# Fitting a minibinder to a ribosomal-protein-alanine acetyltransferase

This site on the ribosomal-protein-alanine acetyltransferase from Fastidiosibacteraceae mixes aromatic and aliphatic surface with charged and hydrogen-bonding groups. A binder has to cover the greasy parts without leaving the polar ones buried and unpaired.

Target sequence: MQYQILPLGENHLPQMMDIEREVFEYPWSASQMKDSILSAHTETWGLFDLNHQLIAFAVISVIFDEAEILNFSVAKSYQHQGFGQKLLAYLMNHLSYKQIEKLFLEVRITNIPAISIYRKYGFEEISIRKNYYRVGDKHEDALVLQATLQIQHSTHYF

Starting binder, 82 residues: SEEEFYERVWKFLERIDDPEMQEILEKLKKSTDPEEKEFLLMRLIFGLLSSEPPDADDIRQFKLEKFQFIYKLVDLIEEIRE

Folding the sequences together gives this model.
Amino acid sequence: MQYQILPLGENHLPQMMDIEREVFEYPWSASQMKDSILSAHTETWGLFDLNHQLIAFAVISVIFDEAEILNFSVAKSYQHQGFGQKLLAYLMNHLSYKQIEKLFLEVRITNIPAISIYRKYGFEEISIRKNYYRVGDKHEDALVLQATLQIQHSTHYF
Amino acid sequence: SEEEFYERVWKFLERIDDPEMQEILEKLKKSTDPEEKEFLLMRLIFGLLSSEPPDADDIRQFKLEKFQFIYKLVDLIEEIRE
Repeated sequence: MQYQILPLGENHLPQMMDIEREVFEYPWSASQMKDSILSAHTETWGLFDLNHQLIAFAVISVIFDEAEILNFSVAKSYQHQGFGQKLLAYLMNHLSYKQIEKLFLEVRITNIPAISIYRKYGFEEISIRKNYYRVGDKHEDALVLQATLQIQHSTHYF
Repeated sequence: SEEEFYERVWKFLERIDDPEMQEILEKLKKSTDPEEKEFLLMRLIFGLLSSEPPDADDIRQFKLEKFQFIYKLVDLIEEIRE
């Protein structure tokens, strides 16, 4: 299926909130999502189908030469079809041209498919956070993963 | 205001029981030296980046909140460098 990856703006807030409420038991508020879209210290990227329907999005914090994925969501009907991997690959390549040296994320320790994908893209475990994710009445541990990005330089940019 | 922002940061640091960073914040509030202020702001930023929630119940909310403080601290550094 063809797709397009674009930066998100305030006009995409309704579609982002539809995915957020669908995917997370404790979703961000619309106000929190809007603030993230508008912040000068974040980048917000969406993957769209050819009908301009939002399939997946990410909110990334950029502080100095480090970035952290604050939110990474794929609409339920599009999960397990490689769209998350496509968005991740795009973002890591994009960040490598912005002099970002490290990318961090957290993932539930039981999410083996996601961990496998992250390791494929060069993420390594740097710590475990006990009882980090709430799941109903229980908690799950999280892995903190870090990728060291290959900073891209081109003589064509001089 | 900057004073109102520091009061909110103070309360956040108290909530996560981080007296070392509270001490750094107090030094920052008293500082008049731009180089010292930048150094102390950097220490606060890295302290917040490494901070952990007191409990895991609102992890996604905790991260969102701490990064909002970090963003403003970065803005203050940029104002000093201006």

All structures here are model-generated, and all binding effects are predicted by scoring them, not measured. Each trial mutates the binder and compares it with the reference, the best design up to that point.

## The strands around target S61

Trial 1 is F67S, in binder helix 4, where the phenyl ring rests on target S61, I63, E68 and L70. Modeling suggests that the binder loses affinity. The serine only grazes target L70, and is probably too small to cover this patch.

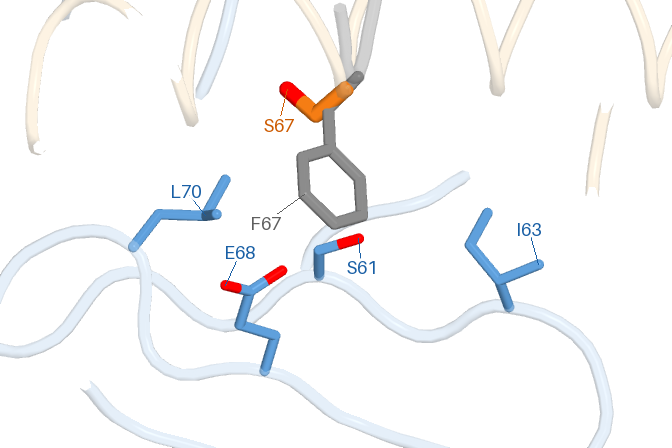
F67S beside target S61, I63, E68 and L70, with the old side chain gray, the new one orange and target residues blue. Each close-up shows one of several predicted models, with close polar atoms joined by dashes; the text goes by what most predictions agree on, which may be fewer bonds.

Trial 2, Y71S, replaces a tyrosine one turn along that lies against target H41, T42, S61 and I63 and hydrogen-bonds to S61. Predicted summary: a neutral change. Serine keeps only target H41, but binder F67 trades target E68 for S39, H41 and T42, which may compensate.

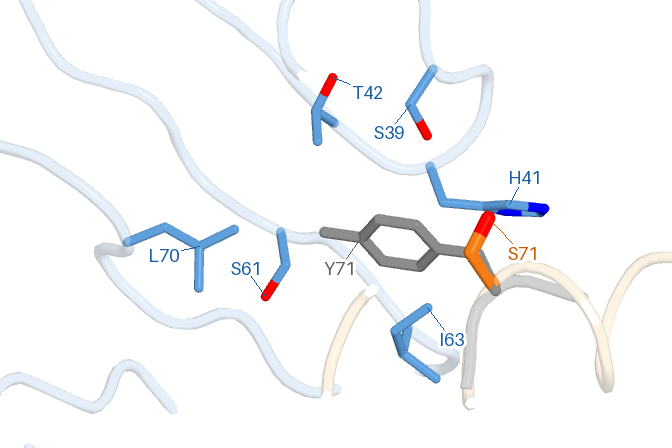
Y71S near target H41, T42, S61 and I63.

Trial 3, Y71H, swaps the same tyrosine for a smaller ring. Judged against the reference, it confers improved predicted binding and is carried forward. Histidine retains target H41, I63 and the S61 hydrogen bond, while binder Q61 gains a bond to the target P27 backbone. The compact ring may let the helix seat better.

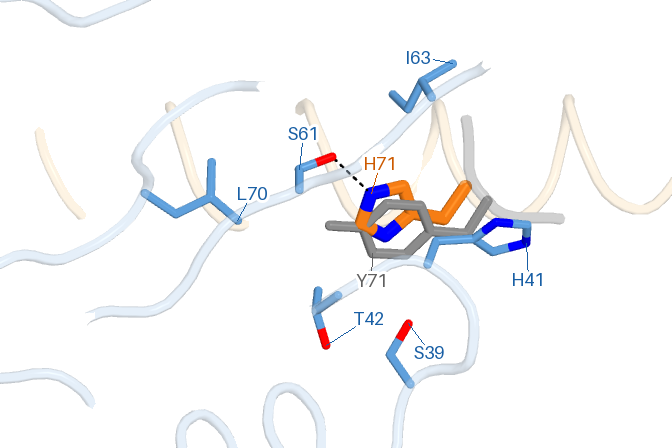
Y71H near target H41, S61 and I63.

## Target Y132 and the flanks of the site

Trial 4, I59W, enlarges a helix 4 residue that leans on target Y132. Here is the computed call: binding is flat. Tryptophan meets the same tyrosine, and its extra bulk finds no new partner.

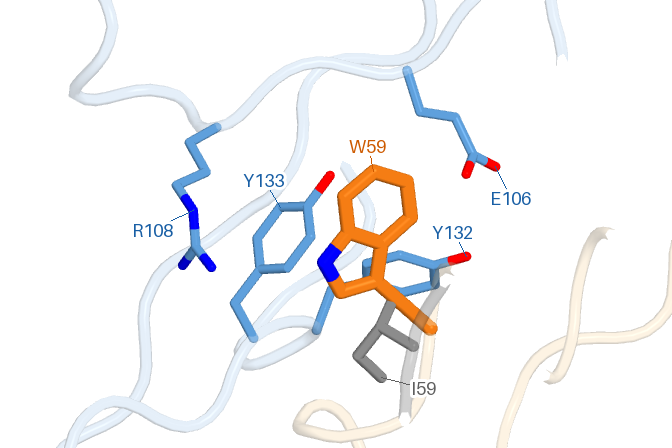
I59W near target Y132 and Y133.

Trial 5, I59P, replaces that isoleucine on target Y132 with proline. The model says this is likely an improvement, and it joins the reference. Proline touches both target Y132 and Y133. Its ring suits aromatic faces, and its rigidity may also steady the start of the helix.

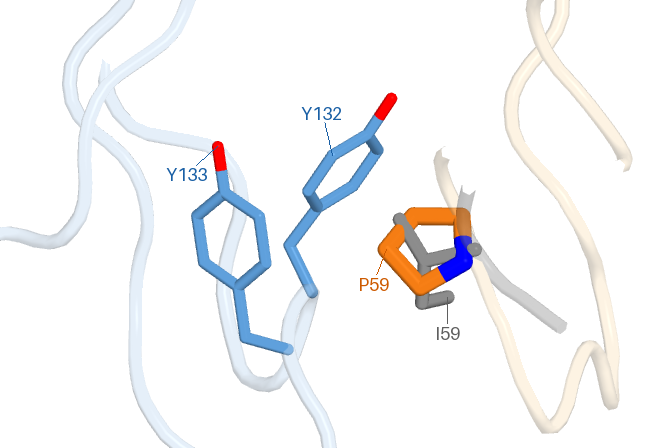
I59P with target Y132 and Y133.

Trial 6 combines P53G and H71K. The loop proline sits on target Y132, and the histidine engages target H41, S61 and I63. Compared with the reference, the pair produces much looser predicted binding. Glycine makes no lasting contact, and lysine keeps only target H41. Either could be responsible, though trial 2 shows that losing the S61 bond need not be costly.

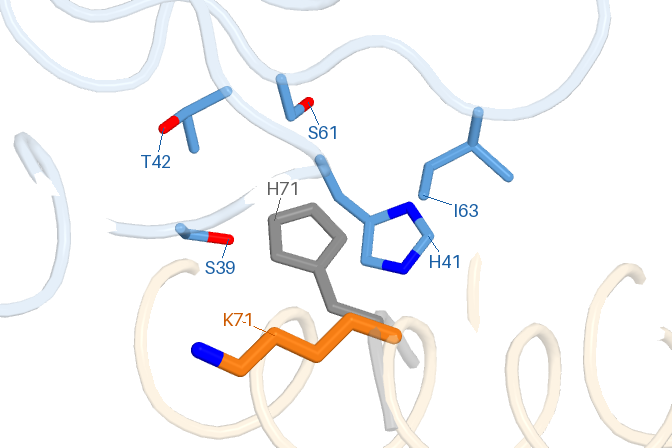
H71K near target H41, S61 and I63.

## The target's acidic groups and their neighbors

Trial 7 makes Q61F and K63R in helix 4. The glutamine hydrogen-bonds to target Q32 and the P27 backbone. The lysine salt-bridges target E68 and E106, touches L70 and bonds to the I69 backbone. Modeling suggests a loss of affinity. Arginine reproduces the lysine's contacts, while phenylalanine spreads over target Y26, P27, W28 and Q32 without hydrogen bonds. Those missing bonds are a plausible cause, but neither mutation is isolated.

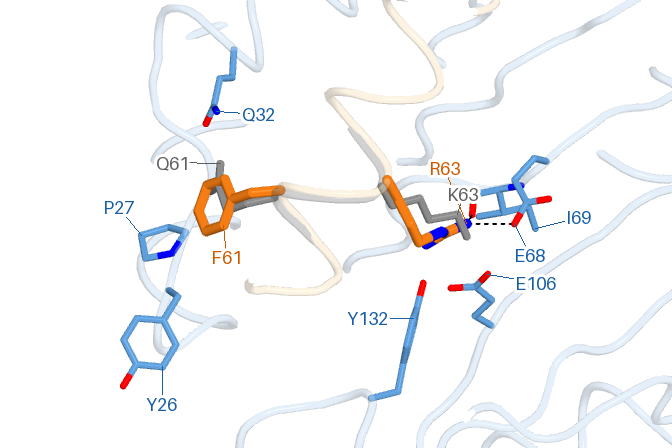
Q61F and K63R among target Y26, P27, Q32, E68, I69 and E106.

Trial 8 pairs L49A in helix 3 with K66R in helix 4. The leucine brushes target R129, and the lysine holds a like charge near it. Predicted summary: a setback. The alanine's backbone bonds to target R129, and arginine bridges to target E106 while remaining near R129. These gains leave the decline unexplained.

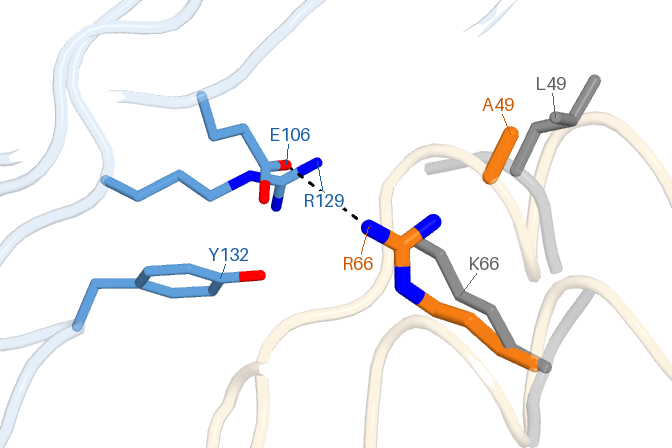
L49A and K66R near target E106, R129 and Y132.

Trial 9 makes K63E and Q68H. The lysine pairs with target E68 and E106, and the glutamine skims target D35. Judged against the reference, these mutations confer greatly diminished predicted binding. Histidine has no persistent partner. Glutamate finds target R129 but sits beside both target acids, so repulsion is the likeliest explanation.

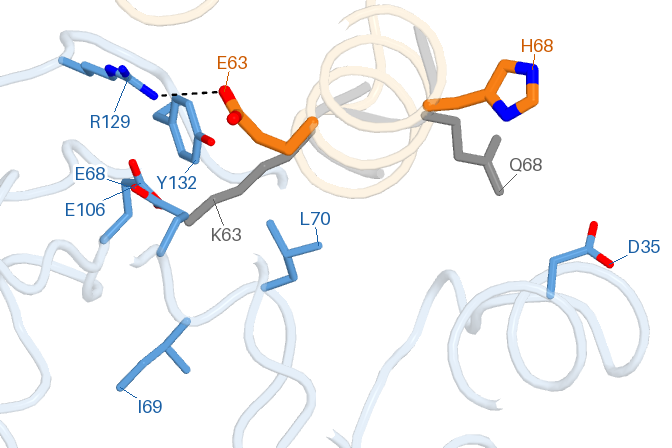
K63E and Q68H with target D35, E68, E106 and R129.

Trial 10, R60L, replaces a helix 4 arginine that salt-bridges target E20, lies against F24 and hydrogen-bonds to the Y26 backbone. The computed call: binding is sharply down. Leucine keeps only target F24, and binder H71 loses a backbone bond to target H41. Hydrophobic contact apparently cannot replace the arginine's polar interactions.

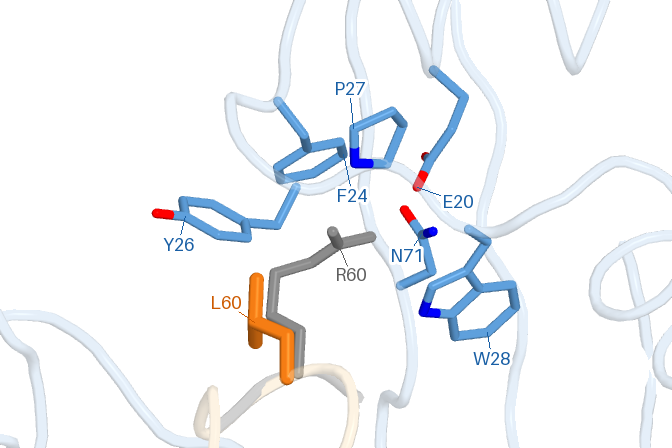
R60L near target E20, F24 and Y26.

Trial 11 combines R60A, at that same arginine, with E78I, at a helix 4 glutamate just within reach of target H41. By prediction, this is likely a large setback. Alanine only grazes target W28, and isoleucine stays marginal at H41. Given trial 10, losing the arginine is probably the main cost.

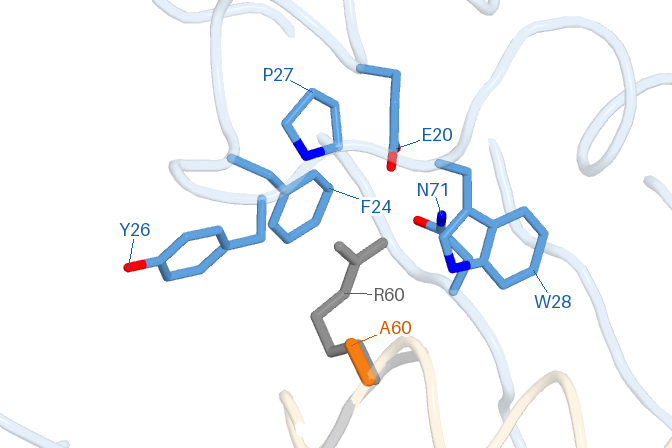
R60A near target E20, F24, Y26 and W28.

## Across binder helices 3 and 4

Trial 12 makes S50D and F67H. The helix 3 serine has no regular partner, and the phenylalanine covers target S61, I63, E68 and L70. Compared with the reference, the pair produces tighter predicted binding, and both are kept. Histidine hydrogen-bonds to target S61 and E68 and still touches L70, while aspartate just reaches target R129. Binder D55 gains a bond to target H139, V74 meets target F64, and H71 leaves target I63. A ring that both covers and pairs polar groups plausibly helps, but the credit cannot be divided.

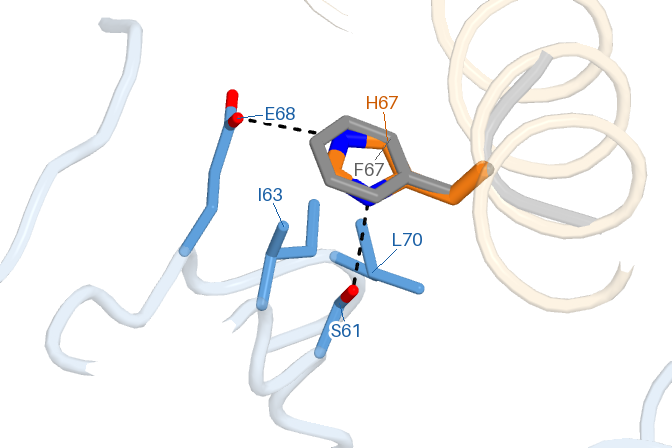
F67H with target S61, I63, E68 and L70.

Trial 13, Q61H, replaces the glutamine bonded to target Q32 and the P27 backbone. Modeling suggests that the binder retains its affinity. Histidine keeps the backbone bond and exchanges target Q32 for Y26 and W28, seemingly an even trade.

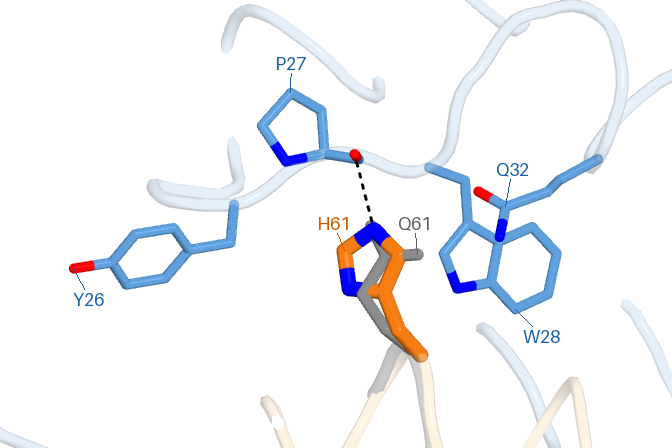
Q61H among target Y26, P27, W28 and Q32.

Trial 14, E78N, removes the charge on the fringe of target H41. Predicted summary: a neutral change. Asparagine has no consistent contact, and there was probably little to lose.

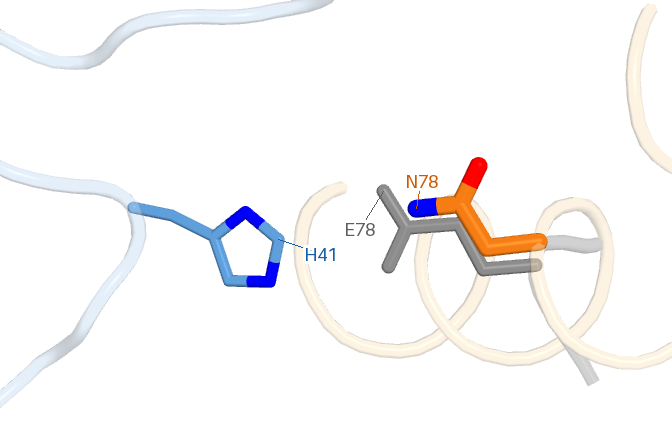
E78N near target H41.

Trial 15, Q68K, replaces the glutamine that skims target D35. Judged against the reference, it confers no change in predicted binding. Lysine does salt-bridge target D35, but at the rim, competition from water may cancel the benefit.

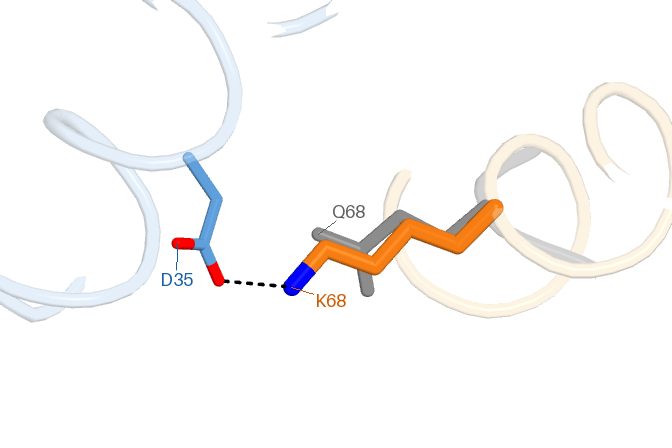
Q68K with target D35.

Trial 16, M42R, changes a helix 3 methionine resting on target F64. The computed call: binding is flat. Arginine touches the same ring, perhaps using its aliphatic stem as methionine does.

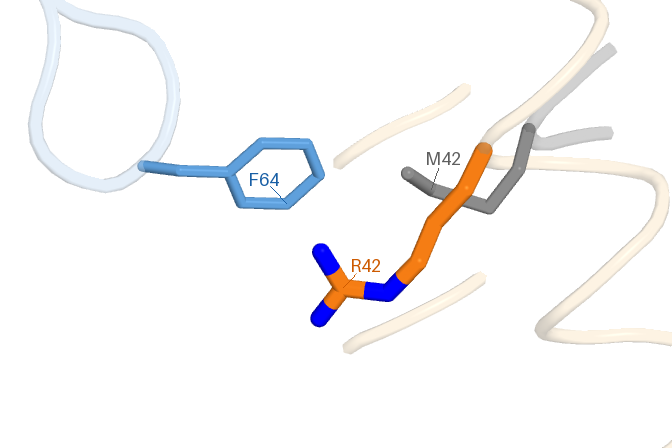
M42R with target F64.

Trial 17 combines P59K and R60Q. The proline meets target Y132 and Y133, and the arginine holds target E20, F24 and Y26. The model says this is likely a large setback. Lysine still touches both tyrosines, but glutamine keeps only target F24, and binder D55 loses its hydrogen bonds to target R134 and H139. This fits the other arginine replacements, although losing proline may contribute.

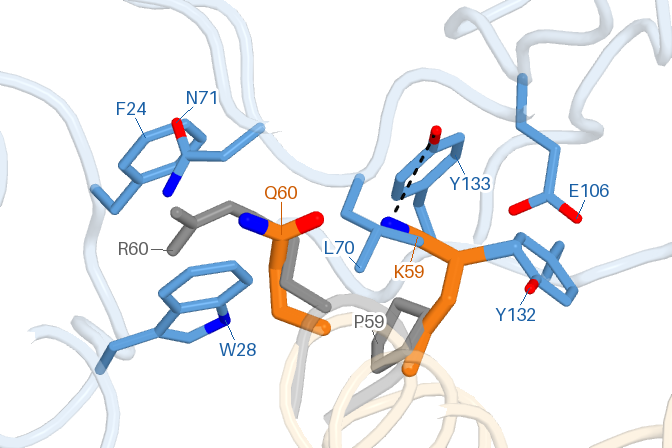
P59K and R60Q near target F24, W28, Y132 and Y133.

Trial 18, F46Y, adds a hydroxyl to a helix 3 ring that has no stable target contact in the reference. It produces equivalent predicted binding. Tyrosine merely brushes target F64, probably too lightly to matter, and binder D55 loses its bond to target H139.

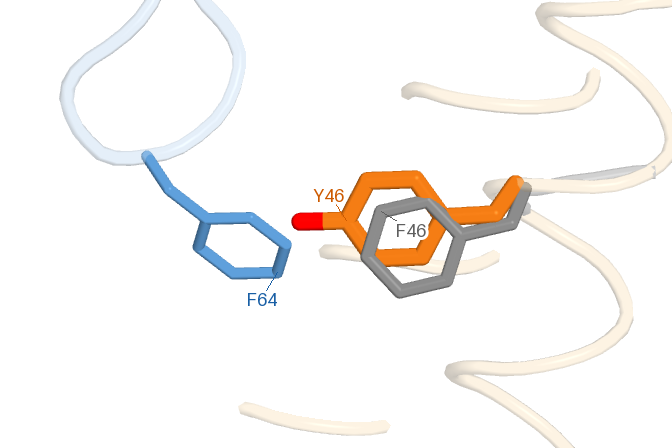
F46Y near target F64.

Trial 19 makes D58W and H67I. The loop aspartate lies against target Y26, and the histidine bonds to target S61 and E68 and touches L70. Modeling suggests a large loss of affinity. Tryptophan reaches target Y26 and R134, while isoleucine keeps only L70. Binder E52 and D55 also lose contacts with target R129, R134 and H139. A disturbed loop, the missing histidine bonds or both could be responsible.

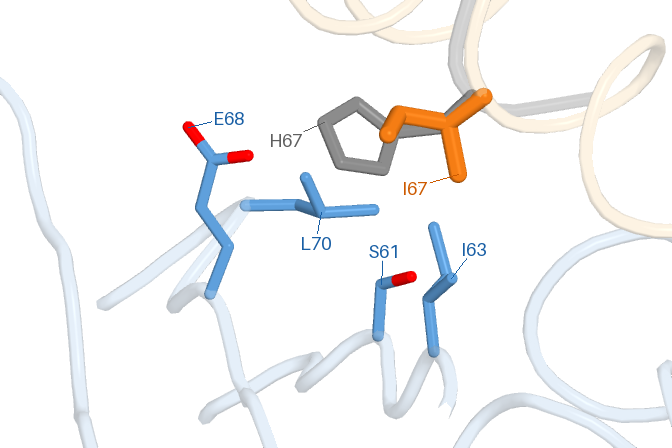
H67I near target S61, I63, E68 and L70.

## The whole interface

The best design comes from trial 12 and carries S50D, I59P, F67H and Y71H. Its modeled interface is confident, and it is predicted to bind far better than the start.

Final binder: SEEEFYERVWKFLERIDDPEMQEILEKLKKSTDPEEKEFLLMRLIFGLLDSEPPDADDPRQFKLEKHQFIHKLVDLIEEIRE

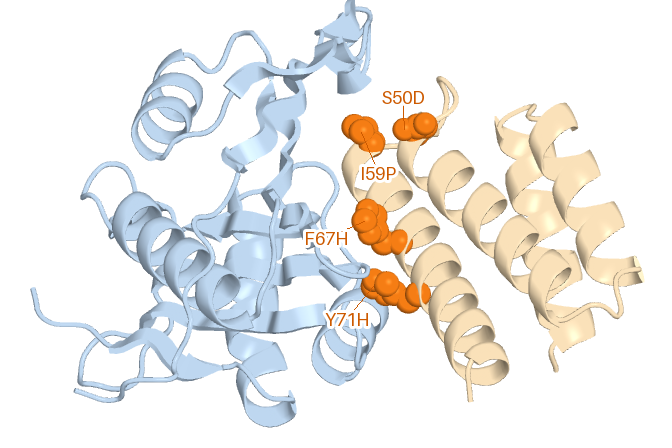
The final complex, with the target pale blue, the binder pale orange and side chains that differ from the start as orange spheres.

The predictions favor an interface carried by binder helix 4. Position 60 wants arginine to pair with target E20 and the Y26 backbone, and every design lacking it falls steeply. Position 63 appears to need a positive charge facing target E68 and E106. Proline suits position 59, against target Y132 and Y133, and histidine suits position 71, beside target H41 and S61. Position 67 favors a ring, with histidine able to bond to target S61 and E68, although its gain is seen only alongside S50D. At position 61, glutamine and histidine both supply a hydrogen bond to the target P27 backbone.

The predictions argue against shrinking position 67 to serine and, less certainly because they come paired with other mutations, against an acid at 63 or disturbing loop residues P53 and D58. Binder positions 42, 46, 68 and 78 tolerate the single mutations tried, but even a new salt bridge there brings no predicted gain.